# Mutating a helical minibinder against a DUF1934 protein

The target was a DUF1934 domain-containing protein from Bacillota. Every structure and binding outcome described here came from computation, with no experimental measurement behind it.

Target sequence: MAKIPIRIHMISNDTVQDFETFGIYDANLGILKYVDCDSSKTHVLLDFHNGTLTRENKDIKFILTFDINKDKILNCKLKEMNQILSFNLKTISLEQQEHLFRVSYEIIVERETISKIYYEINY

Starting binder: MTEEELEAYEMIIDVMLPDEEGRKELKEALKTKEGQRKFKRVFGQIIPGFTPEELIKVLKKLEAEQ

In silico complex, binder last:
């Protein structure tokens, strides 16, 4: 487990986010953890072995499960309201190389795409 | 939050939550400005970069399909 510099690049619809931080990387377990630059200081866990990205803070928790072959259910727990919102998650592309992870995915409600996201980490 | 945005969030709650008690609780929270601000902030974390205009556009498409 090692503390390393990472660069995150995210495009969501027309919004672009780009920042650098430090993450905790474990190559044997295939995980990368970092804290997002948002106001809620969201804890992010990227699991390269399972192809999942977990986001959690005091308000929410959800797990993005990426699979280019099958749409998945995205369950978003709203902690204070004690409720779960369910979305459909469609993975458009998924690429993992040494020191690079990139994924394009869509969030779908009732067969309508409500968000298109590109997420890239250089680690 | 505008009246259109509020109606859009209520419609999303109706579509996305199968539990009637849960839908009622979230809609009640939207009756206050604090609840509206919190819900908008939480929802934006699920769908980063999403704008109110895009939300309204999607929900109008869903209404037209009914």
């Amino acid at each position: 487990m090692a503390k390393i510099p990472i660069r995150i690049h995210m495009i969501s619809n027309d919004t672009v986010q780009d920042f650098e931080t430090f993450g905790i990387y474990d190559a044997n377990l295939g995980i990368l953890k970092y804290v997002d630059c948002d106001s809620s200081k969201t804890h992010v866990l990227l699991d390269f072995h399972n192809g999942t990205l977990t986001r959690e803070n005091k308000d929410i928790k959800f797990i993005l499960t990426f699979d280019i072959n099958k749409d998945k259910i995205l369950n978003c727990k709203l902690k204070e309201m004690n409720q779960i919102l369910s979305f459909n998650l469609k993975t458009i592309s998924l690429e993992q190389q040494e020191h690079l992870f990139r994924v394009s995915y869509e969030i779908i409600v009732e067969r309508e795409t409500i968000s298109k996201i590109y997420y890239e980490i250089n680690y | 939050m505008t009246e259109e945005e509020l109606e859009a969030y209520e419609m999303i709650i109706d579509v996305m939550l199968p539990d009637e008690e849960g839908r009622k609780e979230l809609k009640e929270a939207l009756k206050t400005k604090e609840g509206q601000r919190k819900f908008k902030r939480v929802f934006g974390q699920i769908i980063p970069g999403f704008t109110p205009e895009e939300l309204i556009k999607v929900l109008k498409k869903l209404e037209a399909e009914q």

The starting design, a 66-residue minibinder with four helices, sat mainly against the target's β-strands. Its third helix laid Phe39, Val42, Phe43 and Ile46 over a nonpolar surface formed by target Ile60, Cys76, Leu78, Met81 and Phe87. Along the polar edge, binder Lys38, Arg41 and Gln45 met target Glu80, Asp59 and Asn57, respectively.

The following loop brought binder Ile47, Pro48 and Phe50 up to target Met10, Ser12, Ile107 and Ile114. The binder's first helix reached target Leu85, Phe87 and Val109, its second touched Met81 and Gln83, and its fourth lay beside Glu112.

## Trial 1: I47A and P48L

With I47A and P48L, predicted affinity fell below that of the starting design. Binder Ile47 had rested against target Ile107 and Ile114, while Pro48 touched Met10 and Ser12 and hydrogen-bonded to Ser12 through its backbone. The mutant could not be placed reliably on the target. Lost nonpolar surface or the loss of proline's rigidity could have been responsible, and the pair was dropped.

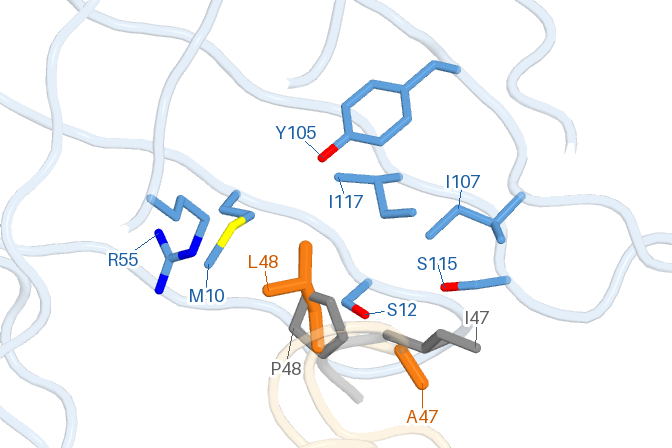
I47A and P48L near target Met10, Ser12 and Ile107, with old side chains in gray, new ones in orange and target residues in blue. The close-ups each come from a single predicted structure, whose polar contacts are dashed; some don't hold up in repeat predictions, and the text doesn't count them.

## Trial 2: K61R

K61R left predicted binding essentially unchanged. In the binder's fourth helix, Lys61 had leaned against target Glu112. Arginine formed a salt bridge there, and binder Val58 also reached Glu112. Surface ion pairs compete with water, which may explain the lack of benefit. The starting design remained the best design so far.

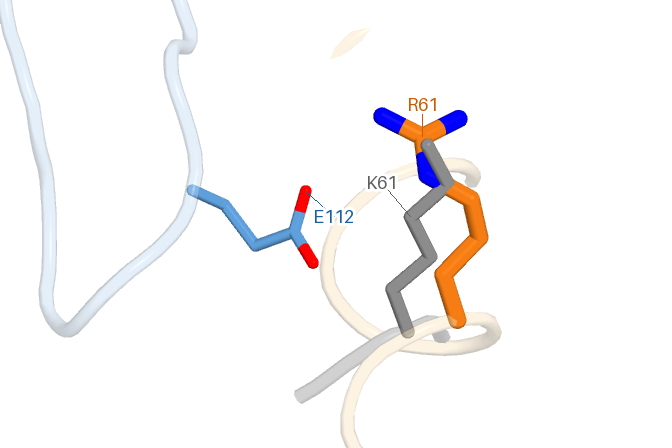
K61R beside target Glu112.

## Trial 3: V42A and I47V

V42A together with I47V came out ahead in the prediction. Binder Val42 had pressed against target Ile60 and Leu78, which alanine only grazed. In the loop, Val47 kept isoleucine's contacts with target Ile107 and Ile114 and added Ser115.

Meanwhile, binder Phe39 gained target Leu78 and Leu85, and binder Arg41 formed a salt bridge with target Glu80. Smaller side chains may have let the third helix settle more snugly, although neither mutation can be credited alone. Both were carried forward.

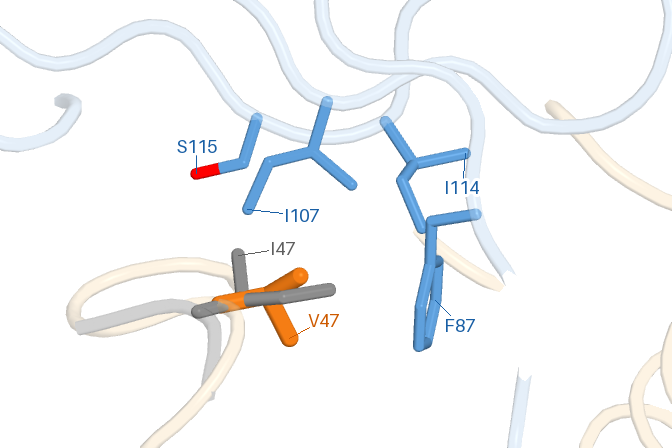
I47V among target Phe87, Ile107, Ile114 and Ser115.

## Trial 4: F39A

The F39A variant was predicted to bind more weakly than the best design so far. Binder Phe39 had covered target Leu78, Met81 and Leu85, and with alanine no dependable binding arrangement emerged. A methyl group cannot span such a broad hydrophobic patch, so the ring probably served as an anchor. Phenylalanine stayed.

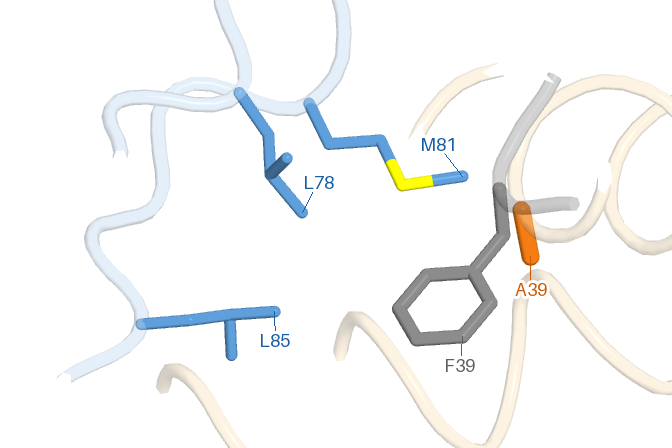
F39A facing target Leu78, Met81 and Leu85.

## Trial 5: I46L

Predicted affinity held about level with I46L. In the third helix, binder Ile46 had nestled against target Phe62, Cys76 and Phe87. Leucine kept these and reached Leu74 and Ile107, but binder Gly49 lost its backbone hydrogen bond to target Asn13. The pocket apparently accepted either isomer, and the mutation was not adopted.

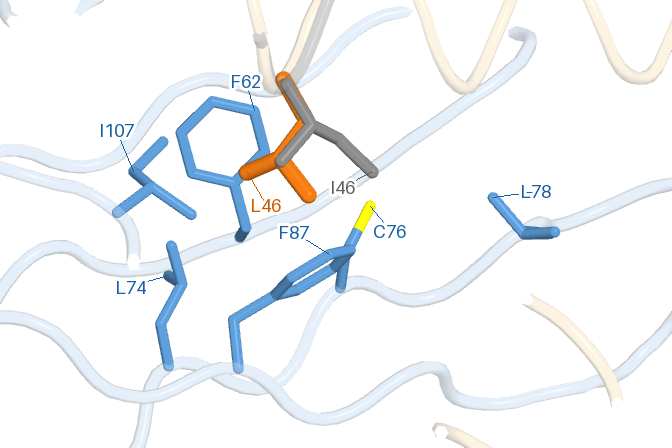
I46L among target Phe62, Leu74, Cys76, Phe87 and Ile107.

## Trial 6: I46V and F50R

Combining I46V and F50R made no appreciable difference to predicted binding. Binder Val46 retained target Phe62, Cys76 and Phe87. Where binder Phe50 had lain against target Ile114, arginine hydrogen-bonded to that residue's backbone. Binder Phe43 lost target Leu85, while binder Glu65 moved away from the like charge of target Glu112. These gains and losses may have cancelled, and neither mutation was kept.

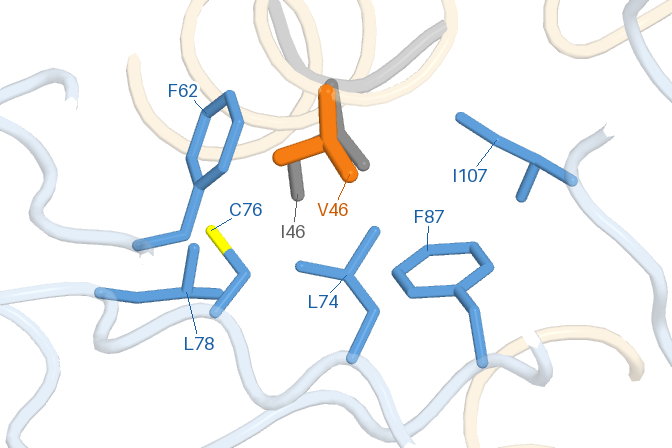
I46V with target Phe62, Cys76 and Phe87.

## Trial 7: G22S

G22S neither raised nor lowered predicted affinity noticeably. Gly22, in the binder's second helix, only brushed target Gln83, and serine did the same. The added hydroxyl found no steady partner on the target, so glycine remained.

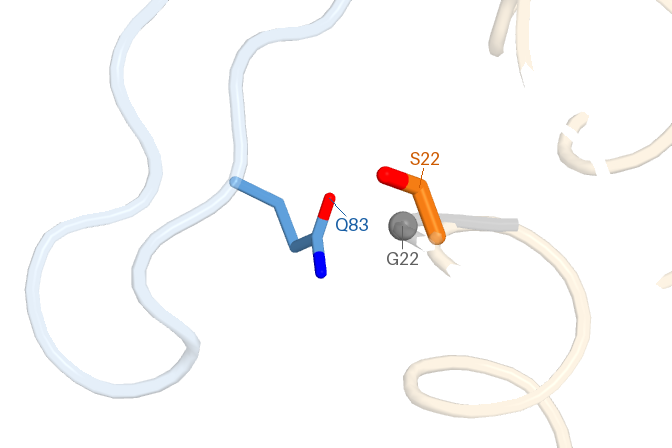
G22S near target Gln83.

## Trial 8: I46Y and K61R

Predicted binding was reduced by I46Y with K61R. Binder Ile46 had sat against target Phe62, Cys76 and Phe87, and Lys61 by now formed a salt bridge with target Glu112. The mutant's position on the target was uncertain. Since K61R alone had been neutral in the starting design, tyrosine was the likelier cause: its bulky, hydroxyl-tipped ring may not fit a pocket that accepted aliphatic side chains. The pair was discarded.

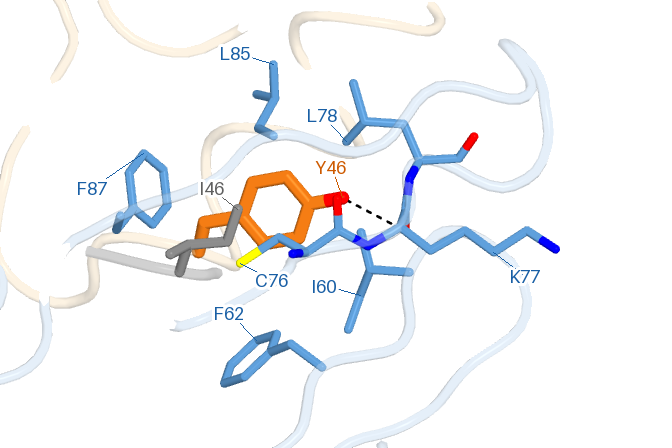
I46Y near target Ile60, Phe62, Cys76 and Phe87.

## Trial 9: I12F, L17V and P18E

I12F, L17V and P18E together finished roughly even in the prediction. In the first helix, binder Ile12 had made no steady target contact, whereas phenylalanine reached target Val109. In the next loop, binder Leu17 had rested on target Gln83 and Leu85, but valine merely skimmed these and Ile84. Neither proline nor glutamate at binder position 18 engaged the target, and binder Phe43 lost target Leu85. With no net predicted gain, the design from trial 3 stood.

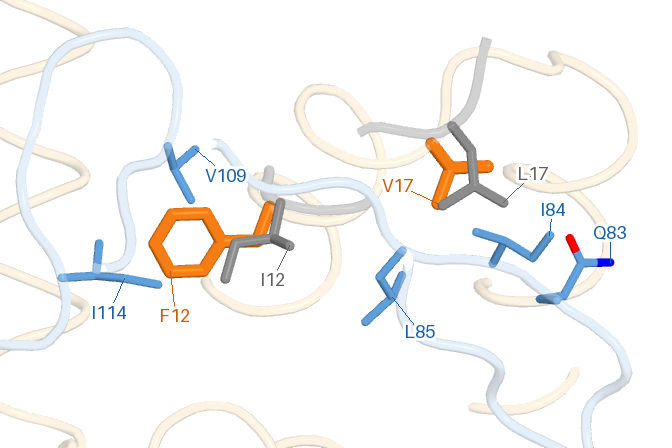
I12F and L17V with target Gln83, Ile84, Leu85, Val109 and Ile114.

## Trial 10: F39H and P48E

Predicted affinity fell sharply with F39H and P48E. Binder Phe39 had covered target Leu78, Met81 and Leu85, and Pro48 had touched target Ser12. No trustworthy complex was obtained for the mutant. Histidine put a polar ring at a hydrophobic site, while glutamate added charge and flexibility to the loop. Either could have done the damage, and both were rejected.

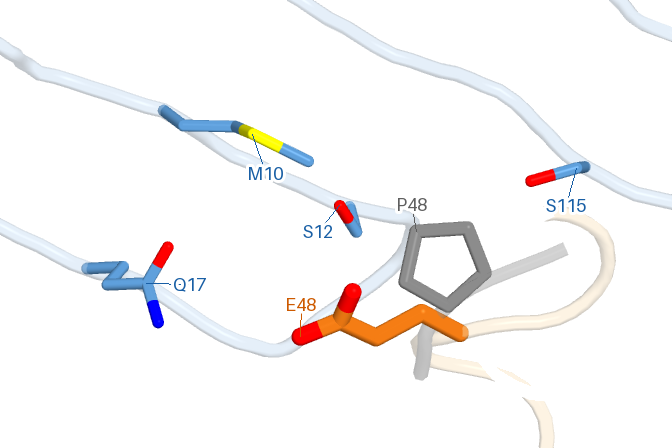
P48E near target Met10, Ser12, Gln17 and Ser115.

## Trial 11: R41Y, F43L and E65Q

The combination of R41Y, F43L and E65Q came out behind in the prediction. Binder Arg41 had formed salt bridges with target Asp59 and Glu80, despite lying near the positive Lys58. Binder Phe43 had contacted target Leu85 and Phe87, and binder Glu65 had sat near target Glu112. The mutant's placement was unresolved. Losing the salt bridges or the Phe43 ring plausibly outweighed any relief of repulsion at position 65, and the set was dropped.

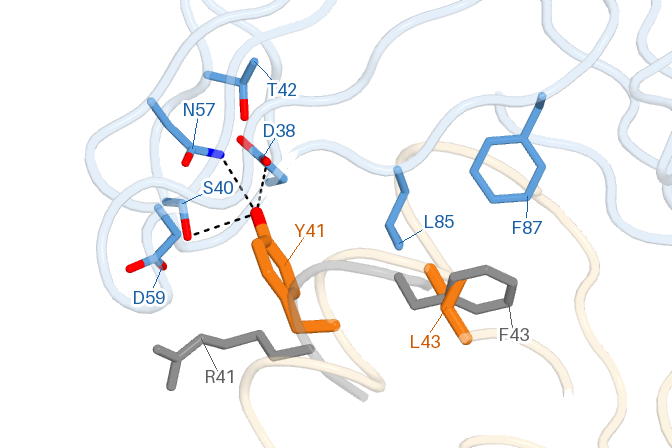
R41Y and F43L with target Asp38, Asn57, Asp59, Leu85 and Phe87.

## Trial 12: G22A

With G22A, predicted binding stayed much the same. Like glycine and serine, binder Ala22 made only glancing contact with target Gln83. Elsewhere, binder Pro48 gained a backbone hydrogen bond to target Ser115. Position 22 seemed too peripheral for small substitutions to matter, and the mutation was not retained.

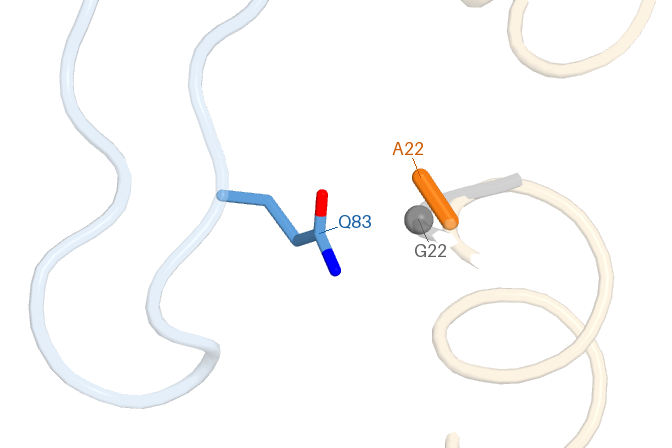
G22A near target Gln83.

## Trial 13: P18G, Q45K and F50Y

Predicted affinity was lower with P18G, Q45K and F50Y. Binder Gln45 had hydrogen-bonded to target Asn57 and Asp59 while lying against Ile60. Binder Phe50 had touched target Ile114, and Pro18 had no steady partner. The mutant yielded no convincing bound structure. Lysine cannot reproduce an amide's ability to both donate and accept hydrogen bonds, but the other mutations may also have contributed. None was kept.

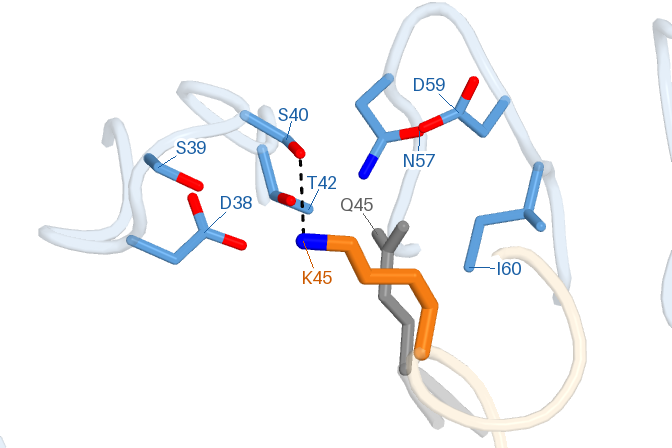
Q45K near target Asp38, Asn57, Asp59 and Ile60.

## Trial 14: I12F, P18E and L59A

With I12F, P18E and L59A, predicted affinity rose substantially. Binder Phe12 contacted both Val109 and Ile114 of the target, where isoleucine had made no steady contact. Binder positions 18 and 59 stayed clear of the target before and after. Binder Pro48 gained a backbone hydrogen bond to target Ser115, and binder Glu65 came to rest against target Glu112.

Trial 9 had also contained I12F and P18E without benefit, so context mattered. Shortening Leu59 in the fourth helix may have shifted the binder's internal packing and seated the new ring better, but that was not tested separately. This became the best design so far.

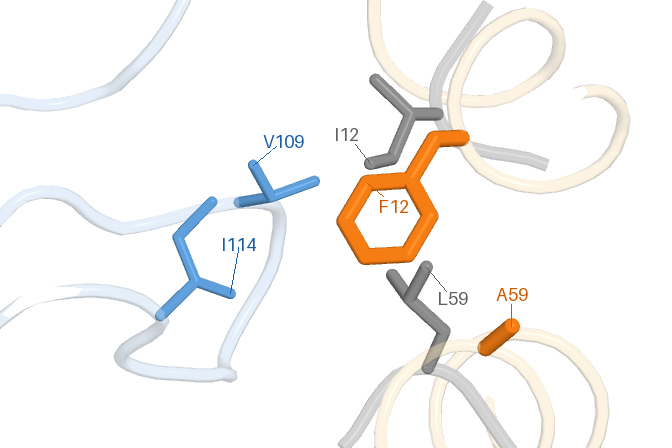
I12F and L59A, with target Val109 and Ile114.

## Trial 15: P48Q

P48Q lowered predicted affinity. Binder Pro48 had contacted target Met10 and Ser12, with a backbone hydrogen bond to Ser115. Glutamine instead made a backbone hydrogen bond to target Asn13, which binder Phe50 now also touched. Farther away, binder Phe12, Phe39 and Ile46 lost target Val109, Leu85 and Phe62, respectively. These scattered losses suggested that proline's rigid ring helped position the whole interface. Proline stayed.

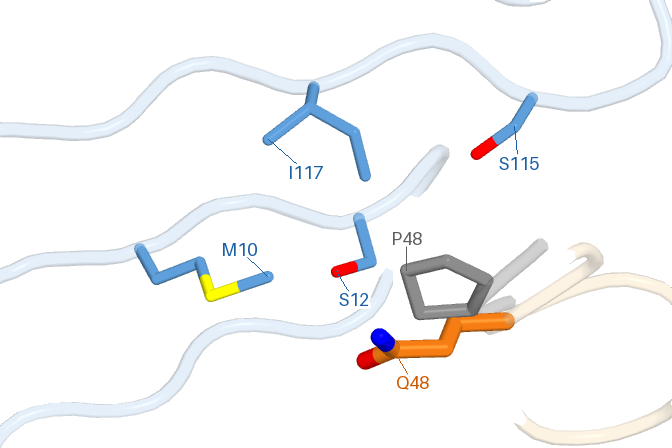
P48Q near target Met10, Ser12, Ser115 and Ile117.

## Trial 16: M16L, F43L and V58M

A binder carrying M16L, F43L and V58M was predicted to bind more weakly. Binder Leu16 kept methionine's contacts with target Leu85, Phe87 and Val109 and added a backbone-to-backbone hydrogen bond with Ser86. Binder Met58, like valine, touched target Glu112 and Ile114. However, binder Leu43 scarcely reached target Phe87, which phenylalanine had pressed against, and binder Phe12 lost target Ile114. Thinner aromatic packing was a plausible cause, although F43L was never tested alone. The set was not adopted.

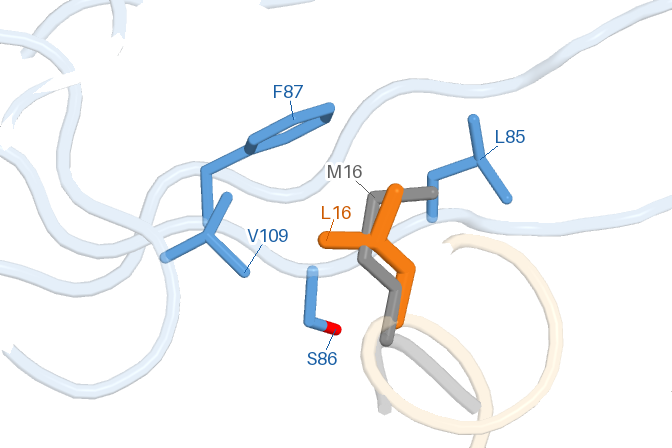
M16L with target Leu85, Ser86, Phe87 and Val109.

## Trial 17: V15I, Q45M and E65F

V15I, Q45M and E65F landed far behind in the prediction. Binder Ile15 kept target Glu110 but lost valine's contact with Val109, as did binder Leu62. Binder Met45 touched target Asn57 and Ile60 without glutamine's hydrogen bonds to Asn57 and Asp59. Binder Phe65 removed a like-charge pairing with target Glu112 but hardly reached that residue.

Binder Ile46 gained target Ile60, and binder Lys61 formed a salt bridge with target Glu112. These apparently could not offset the lost hydrogen bonds and packing, and all three mutations were discarded.

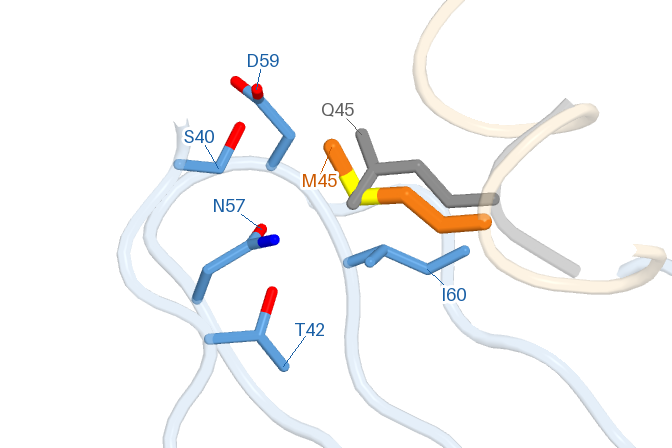
Q45M beside target Asn57, Asp59 and Ile60.

## Trial 18: L17V

Predicted binding was improved by L17V alone. Binder Leu17 had rested on target Leu85, whereas valine only lightly touched Gln83, Ile84 and Leu85. The contacts did not explain the gain. The mutation had been part of a neutral combination in trial 9, but here it was carried forward.

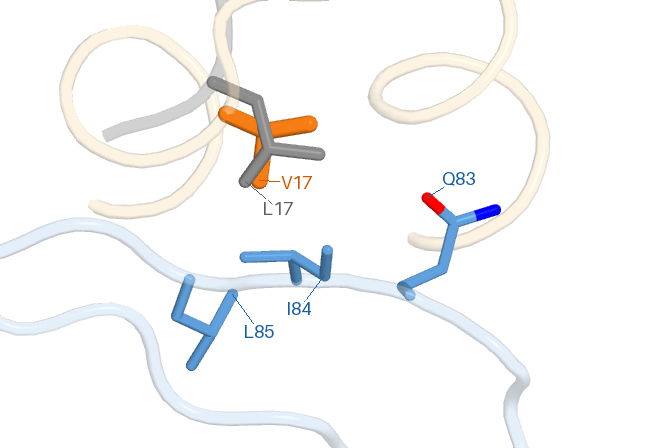
L17V near target Gln83, Ile84 and Leu85.

## The best design and what the target favors

The design from trial 18 was the best overall, carrying I12F, L17V, P18E, V42A, I47V and L59A. Its interface was modelled with confidence, and its predicted affinity was far higher than at the start.

Final binder: MTEEELEAYEMFIDVMVEDEEGRKELKEALKTKEGQRKFKRAFGQIVPGFTPEELIKVAKKLEAEQ

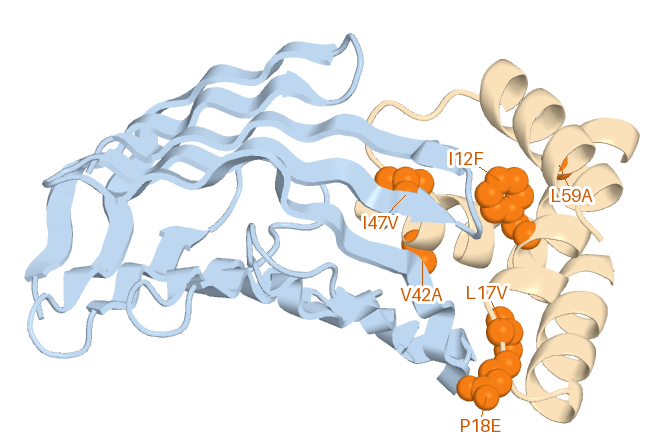
The final complex, with the target in pale blue, the binder in pale orange and side chains that differ from the start as orange spheres.

The predictions favored a hydrophobic center with well-matched side chains. The best-supported binder positions, each tested by a single mutation, were Phe39 over target Leu78, Met81 and Leu85, and Pro48 beside target Ser12. Binder position 46 suited an aliphatic residue against target Phe62, Cys76 and Phe87. Binder Phe43 and Met16 also covered target Phe87, while Phe12, in the right context, reached target Val109 and Ile114. Smaller residues were favored at binder position 17 in the final background, at 42 and 47 as a pair, and at 59 alongside I12F and P18E.

At the polar edge, the predictions favored keeping binder Arg41 for target Asp59 and Glu80, and binder Gln45 for target Asn57 and Asp59, though that evidence came from combined mutations. Small substitutions at binder position 22 and arginine at 61 offered little. The changes to avoid were shrinking Phe39 or replacing Pro48 and, less certainly, putting tyrosine at 46, trimming Phe43, or removing the polar groups of Arg41 and Gln45.